# Reshaping a minibinder against a DUF3969 family protein from Duganella

The target's sequence: MTRTSDPGQDFPPSAYAICNLLLLMPHLPLTTESEVDYGAADPALLVQLADAGDAALLIIHIGTAAVGRLLARAATDPFGEEELADVVESLGWLVAELNDLATVAHKISGRCRQLTYDYAPEIASSLPLAKP

The starting binder, 69 residues long: MEELLEEFDEAADDGDVAKIMRVAKELLEEAMDSDDPEIRLIVILIVARVFAYIFDDDGSRRRRRRRRR

A model of the two together, with the target as the first chain:
Amino acid sequence: MTRTSDPGQDFPPSAYAICNLLLLMPHLPLTTESEVDYGAADPALLVQLADAGDAALLIIHIGTAAVGRLLARAATDPFGEEELADVVESLGWLVAELNDLATVAHKISGRCRQLTYDYAPEIASSLPLAKP
Amino acid sequence: MEELLEEFDEAADDGDVAKIMRVAKELLEEAMDSDDPEIRLIVILIVARVFAYIFDDDGSRRRRRRRRR
Repeated sequence: MTRTSDPGQDFPPSAYAICNLLLLMPHLPLTTESEVDYGAADPALLVQLADAGDAALLIIHIGTAAVGRLLARAATDPFGEEELADVVESLGWLVAELNDLATVAHKISGRCRQLTYDYAPEIASSLPLAKP
Repeated sequence: MEELLEEFDEAADDGDVAKIMRVAKELLEEAMDSDDPEIRLIVILIVARVFAYIFDDDGSRRRRRRRRR
């Protein structure tokens, strides 16, 4: 029993998890040395970053597992050797880059959760994320 | 898109973190409007690579910068 909302709200919630994380990260304040200053950030932003990092990490893990399963099936079915080699090389670079991103997402989520472990969201949840 | 990509590359080469963040947001917003999944993937990977370098605080970034001098 599901009702269809507006077309723009039927997107799967996790379909854009990586992009959502990347769009939130520029809102973090920087020190005078141009390093990220988590301590100066709004706690509501930190909670949103932690949630986005967790969602991105989950999607990367699921996607990497799916790629691995597809590669295992491909190894048991004959394909043209040239086509398979090109696919394996491309997927290898993609997995490497996604794993680097997963490492960052994990660090961001952990740092943000640590800084907000005693945050009371019902008091501060009135702060909008994207607009001043 | 090509102008934003050039601007992003310039900011990354300069190490200008504030500009990297601003241009990355513009790039991602434009990619989401395109409805082309290939363009979205390419932009996500480009931004993610640079962000992974910026947010990598395990010390490897500092060592690479010193070796350039």

Let's begin with the site. The binder's second and third helices lay against a largely hydrophobic surface, formed by target helix residues such as C19, L22, M25, P26, L101, V104 and I108 and loop residues L28, L30 and V36. The target's E97, D100 and K107 added charge.

Nothing here rests on a binding measurement, as every structure and effect was predicted. At each step, a script mutated the working design, meaning the best binder so far.

## Step 1: Positions 18 and 44

Changing A to V at position 18 and I to V at position 44 was predicted to weaken binding. A18 had only grazed target L30, while I44 had rested on target C19 and L22. The shorter valine may have covered that pair less well, but the variant could not be placed reliably.

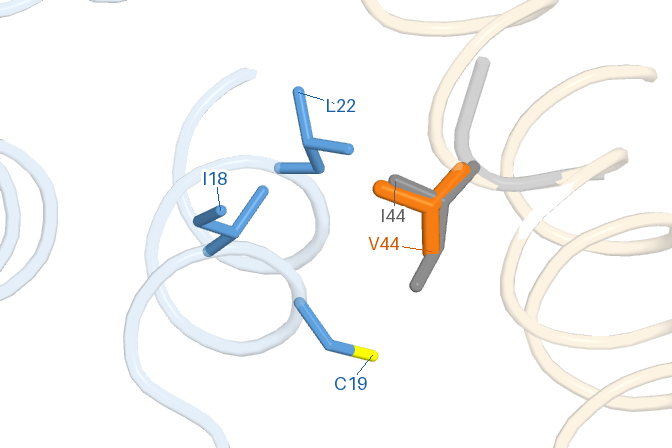
I to V at position 44, with the old side chain gray, the new one orange, and target I18, C19 and L22 blue. These views use one predicted model apiece and draw its polar contacts as dashes; the text counts only contacts that most of the models share.

## Step 2: Positions 51 and 59

With F to Y at position 51 and G to V at position 59, the design ranked worse. Tyrosine hydrogen-bonded to the backbone of target L22 but lost phenylalanine's contact with target P26. Position 59 stayed off the interface, and binder D58 gained a salt bridge to target K107. These mixed changes left the decline unexplained.

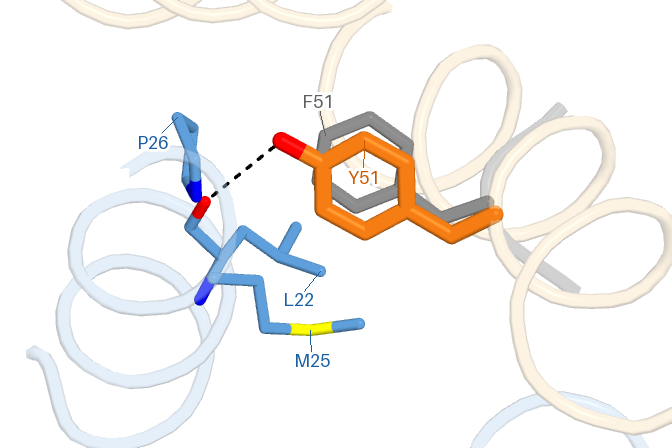
F to Y at position 51, beside target L22, M25 and P26.

## Step 3: Positions 21 and 44

Changing M to F at position 21 and I to Q at position 44 was predicted to strengthen binding. Methionine had contacted target P26, and the broader aromatic ring reached target L30 too. Glutamine preserved packing against target C19 and L22 while hydrogen-bonding to the C19 backbone. Either gain could have helped, and both mutations entered the working design.

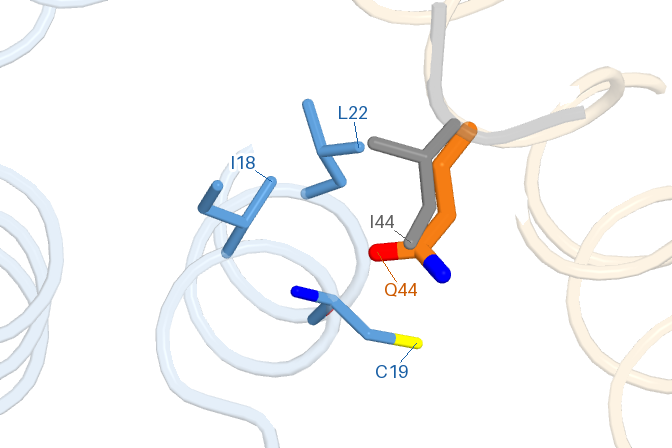
I to Q at position 44, beside target I18, C19 and L22.

## Step 4: Positions 21 and 56

After F to L at position 21 and D to E at position 56, computed binding went down sharply. Leucine still reached target P26 and L30, but the longer glutamate, in a binder loop, lost aspartate's salt bridge to target K107. Keeping the chemical class was apparently not enough to preserve the fit.

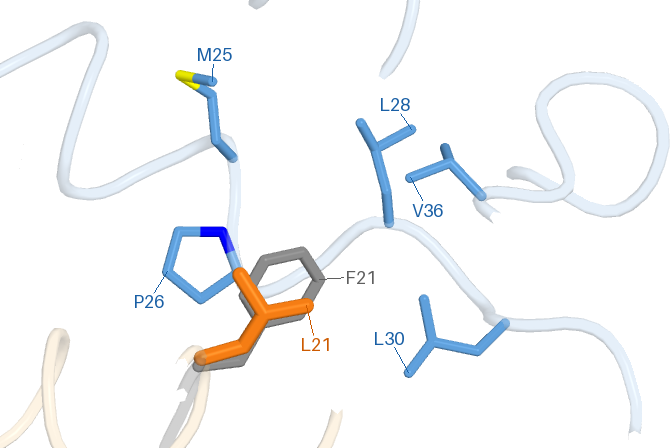
F to L at position 21, with target residues including P26 and L30.

## Step 5: Positions 18 and 56

Mutating A to E at position 18 and D to Y at position 56 left predicted affinity about the same. E18 settled against target L30, and position 56 traded its salt bridge with target K107 for a hydrogen bond from its own backbone. Binder V17 and K25 lost packing on target S34 and P26, respectively. Gains and losses perhaps cancelled, and neither mutation was kept.

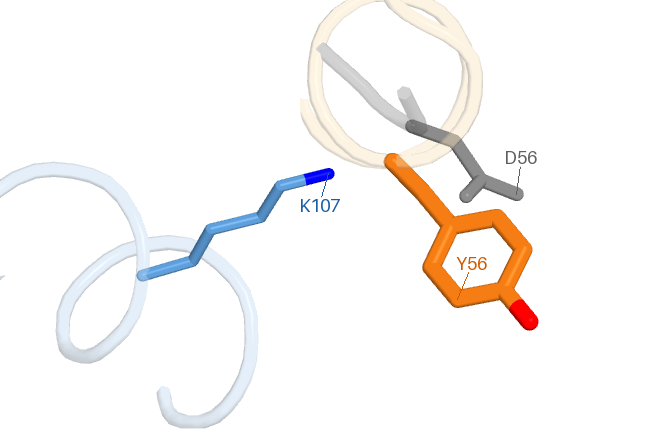
D to Y at position 56, near target K107.

## Step 6: Positions 17 and 28

With V to S at position 17 and L to Y at position 28, the modelled interaction got much weaker, and no dependable pose emerged. V17 had covered target L30 and S34, and binder L28 had met target L22 and L23. Serine plausibly offered too little hydrophobic surface, or tyrosine too much bulk.

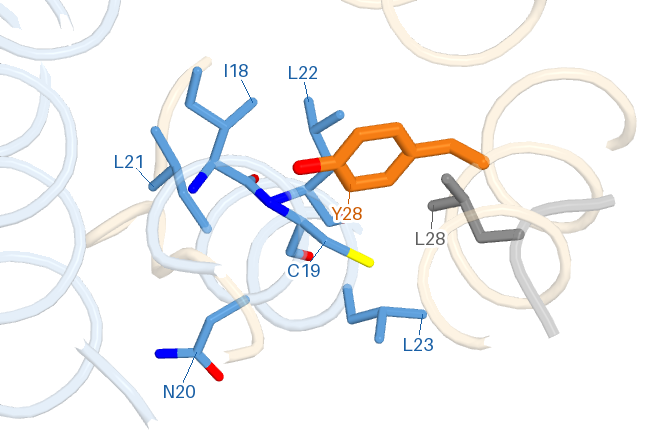
L to Y at position 28, overlaid on the earlier pose near target C19, L22 and L23.

## Step 7: Positions 21 and 54

The pair F to M at position 21 and I to L at position 54 ranked worse. Methionine held target P26 but lost L30, and position 54 gave up a faint contact with target V36. This suggested, without isolating it, that the ring suited position 21.

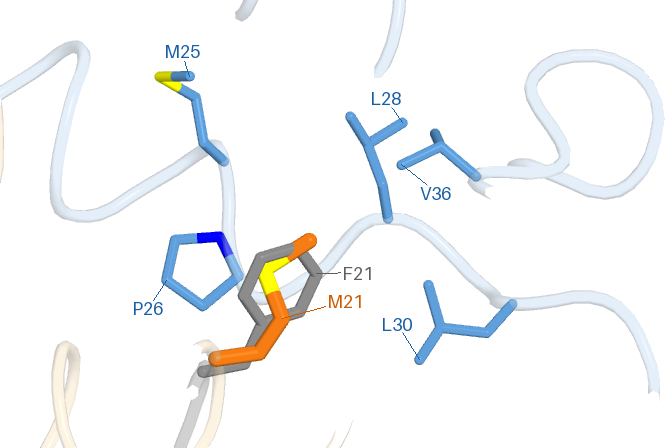
F to M at position 21, with target residues including P26, L30 and V36.

## Step 8: Positions 25 and 51

Following K to H at position 25 and F to D at position 51, predicted affinity decreased greatly, and the binder's placement became uncertain. K25 had leaned on target P26, and F51 on target L22, M25 and P26. Burying a carboxylate among such nonpolar groups was probably costly.

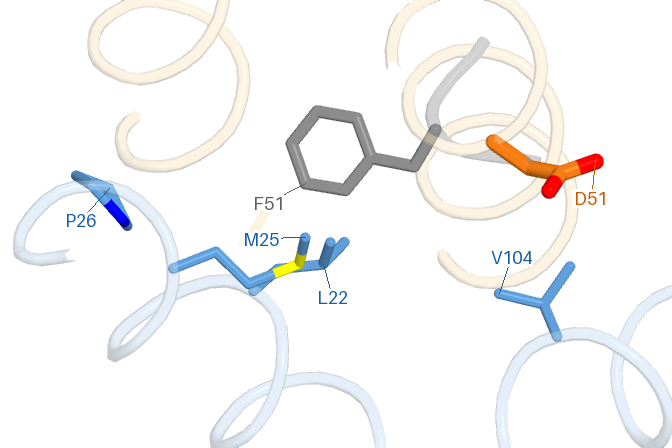
F to D at position 51, among target L22, M25, P26 and V104.

## Step 9: Positions 57 and 58

After D to A at position 57 and D to N at position 58, computed binding hardly moved. These fourth-helix aspartates had formed salt bridges with target R111 and K107, respectively, and both bridges vanished. Such pairs may have added little because water competes for charges. The working design stayed as it was.

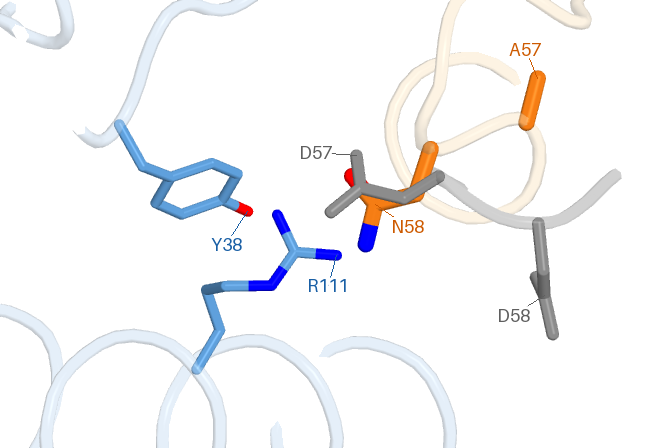
D to A at position 57 and D to N at position 58, with the old binder overlaid on the new pose near target Y38 and R111.

## Step 10: Positions 44 and 55

Changing Q to K at position 44 and F to I at position 55 was predicted to weaken binding severely, leaving no trustworthy pose. Q44 had hydrogen-bonded to target C19, and F55 had nestled among target M25, L28, V36, Y38, V104 and I108. Lysine may have brought unwelcome charge, and isoleucine may have underfilled that pocket.

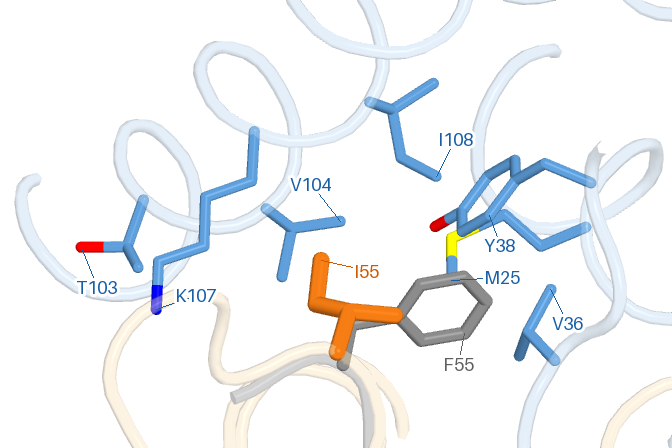
F to I at position 55, with target residues including M25, V36, Y38, V104 and I108.

## Step 11: Positions 25 and 57

With K to T at position 25 and D to P at position 57, the modelled interaction got stronger, and both mutations were carried forward. Local contacts did not explain it: threonine only brushed target L23 and P26, where lysine had packed against P26, and proline gave up the bridge to target R111. Farther along, however, binder R63 gained packing and a salt bridge with target D100. Proline's rigid backbone may have repositioned the fourth helix.

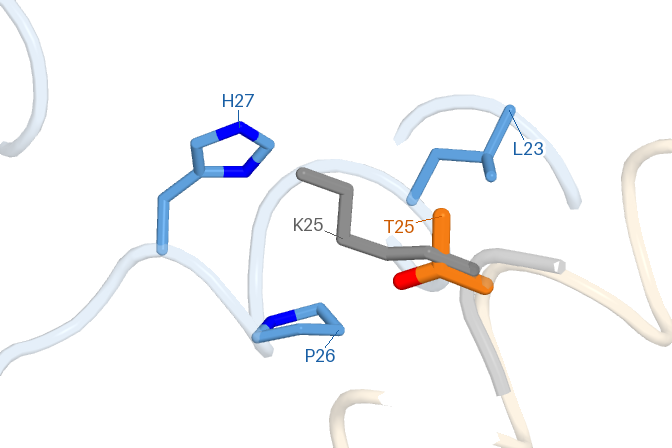
K to T at position 25, beside target L23, P26 and H27.

## Step 12: Positions 33 and 51

The pair D to A at position 33 and F to Y at position 51 ranked level with the working design and was set aside. Position 33 made no lasting contact either way. Tyrosine kept the ring's packing and hydrogen-bonded to the backbone of target L22, while binder F55 lost target Y38, possibly offsetting that gain.

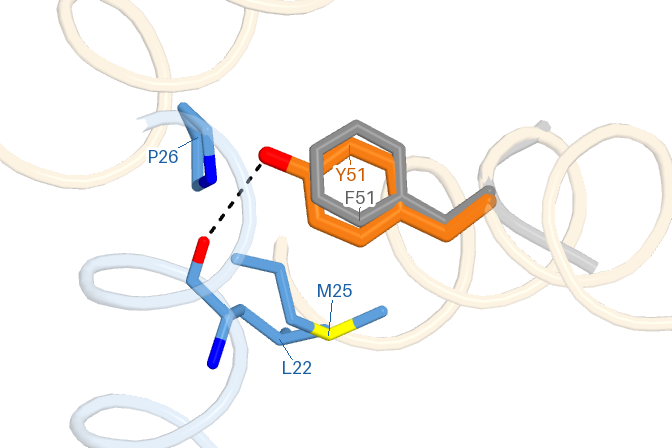
F to Y at position 51, against target L22, M25 and P26.

## Step 13: Positions 33 and 47

Mutating D to S at position 33 and V to P at position 47 sent computed binding far down, with no convincing pose. D33 had been outside the interface, whereas V47 had pressed on target L22. Proline lacks the backbone hydrogen that a helix needs, so it likely disrupted the third helix.

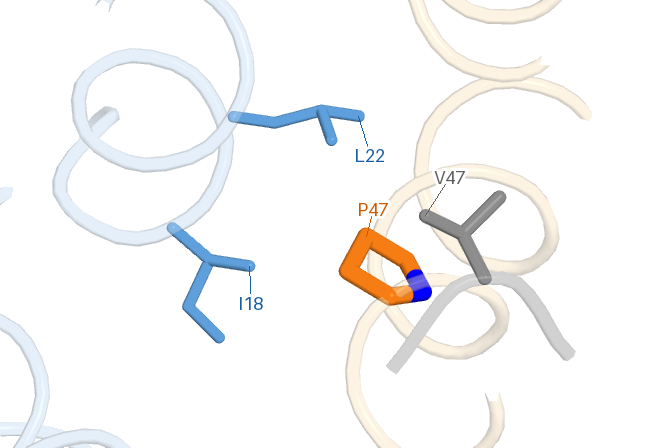
V to P at position 47, near target I18 and L22.

## Step 14: Positions 29 and 51

After E to L at position 29 and F to Y at position 51, predicted affinity was essentially unchanged. L29 packed against target L23, which glutamate had only skimmed, and binder L28 gained target C19. Tyrosine again bonded to target L22, and binder F55 again lost target Y38. The added contacts brought no net benefit, so neither mutation stayed.

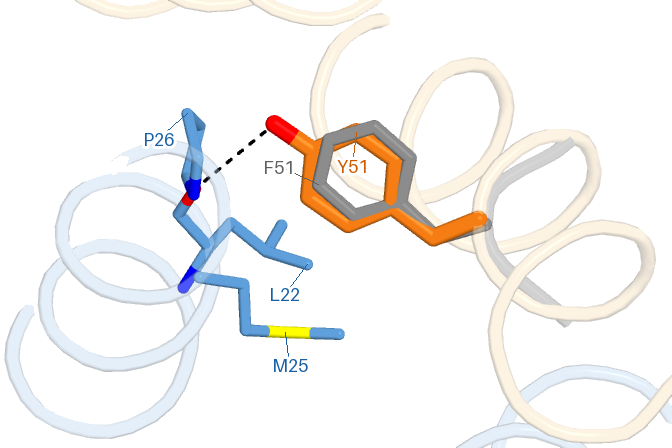
F to Y at position 51, alongside target L22, M25 and P26.

## Step 15: Positions 45 and 48

With L to N at position 45 and A to E at position 48, the design ranked far worse and could not be positioned with confidence. L45 had lightly touched target L94 and E97, while A48 had sat against target L22 and L101. That hydrophobic spot probably could not accommodate a longer, charged side chain.

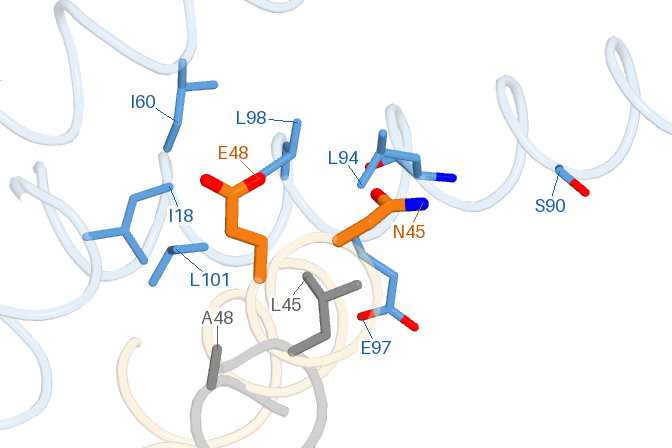
L to N at position 45 and A to E at position 48, overlaid on the earlier pose near target L94, E97 and L101.

## Step 16: Positions 52 and 55

Changing A to N at position 52 and F to Y at position 55 made the modelled interaction much weaker. Asparagine packed more fully on target V104. Tyrosine lost target Y38 but gained V104 and a hydrogen bond to the M25 backbone. The contacts did not account for so large a drop, though burying polar groups may have contributed.

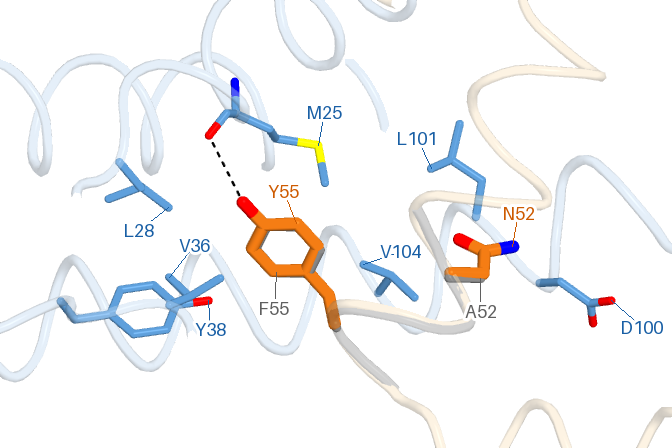
A to N at position 52 and F to Y at position 55, with target residues including M25, Y38 and V104.

## Step 17: Positions 52 and 63

Following A to E at position 52 and R to E at position 63, computed binding held roughly steady. E52 approached the like charges of target E97 and D100, and E63 replaced a salt bridge to D100 with likely repulsion. Perhaps in compensation, E52 packed against target D100 and V104 and hydrogen-bonded to the L101 backbone. The pair was not adopted.

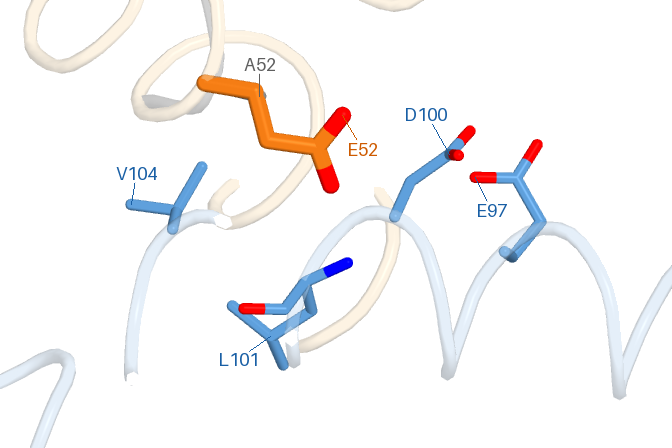
A to E at position 52, among target E97, D100, L101 and V104.

## Step 18: Positions 33 and 55

Mutating D to Y at position 33 and F to L at position 55 decreased predicted affinity steeply. Position 33 still had no stable partner. Leucine contacted target M25, V104 and I108 but lost the target's L28, V36 and Y38, suggesting that it was too small to span the pocket.

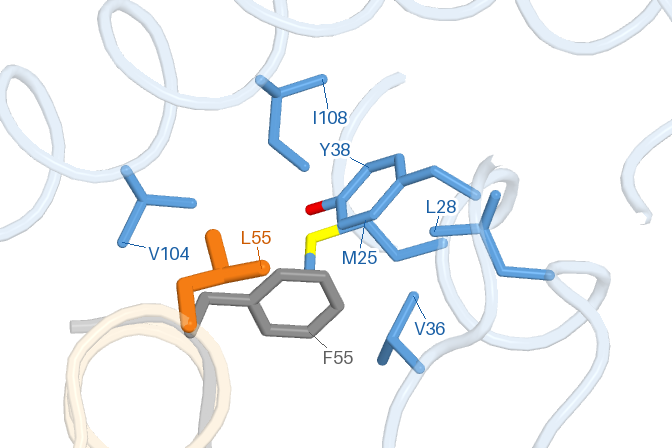
F to L at position 55, among target M25, L28, V36, Y38, V104 and I108.

## What the predictions favored

The best design came from step 11 and ranked far better than the start, with a confidently predicted interface. It carried M to F at position 21, K to T at position 25, I to Q at position 44 and D to P at position 57.

Its sequence: MEELLEEFDEAADDGDVAKIFRVATELLEEAMDSDDPEIRLIVQLIVARVFAYIFDPDGSRRRRRRRRR

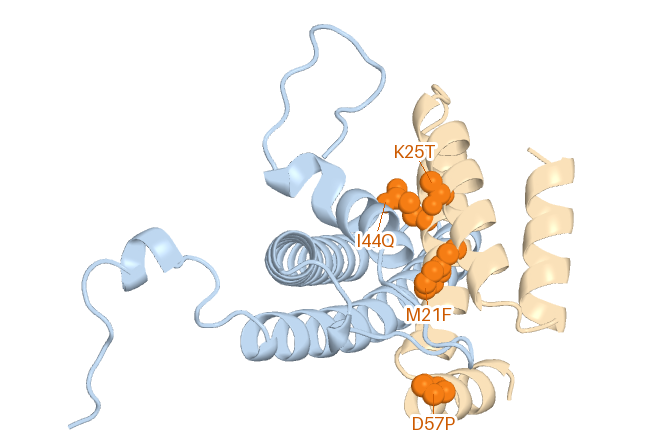
The final complex, with the target pale blue, the binder pale orange and side chains that differ from the start as orange spheres.

So what did this target want? Mutations came in pairs, which makes lessons about single positions inferences. The predictions favored a hydrophobic binder face: phenylalanine at 21 across target P26 and L30, an aromatic ring at 51 over target L22 and M25, and phenylalanine at 55, where every replacement accompanied a large loss. Around these, they favored aliphatic residues at binder positions 17, 28 and 47, a small one at 48, and a neutral hydrogen-bonding glutamine at 44.

Binder R49, D56, R63 and R67 supplied complementary charges, although the bridges from 56 and 63 could be traded away in otherwise compensated variants. The predictions argued against charge at 44, 48 or 51, proline within the third helix, and trusting extra contacts alone to improve a design.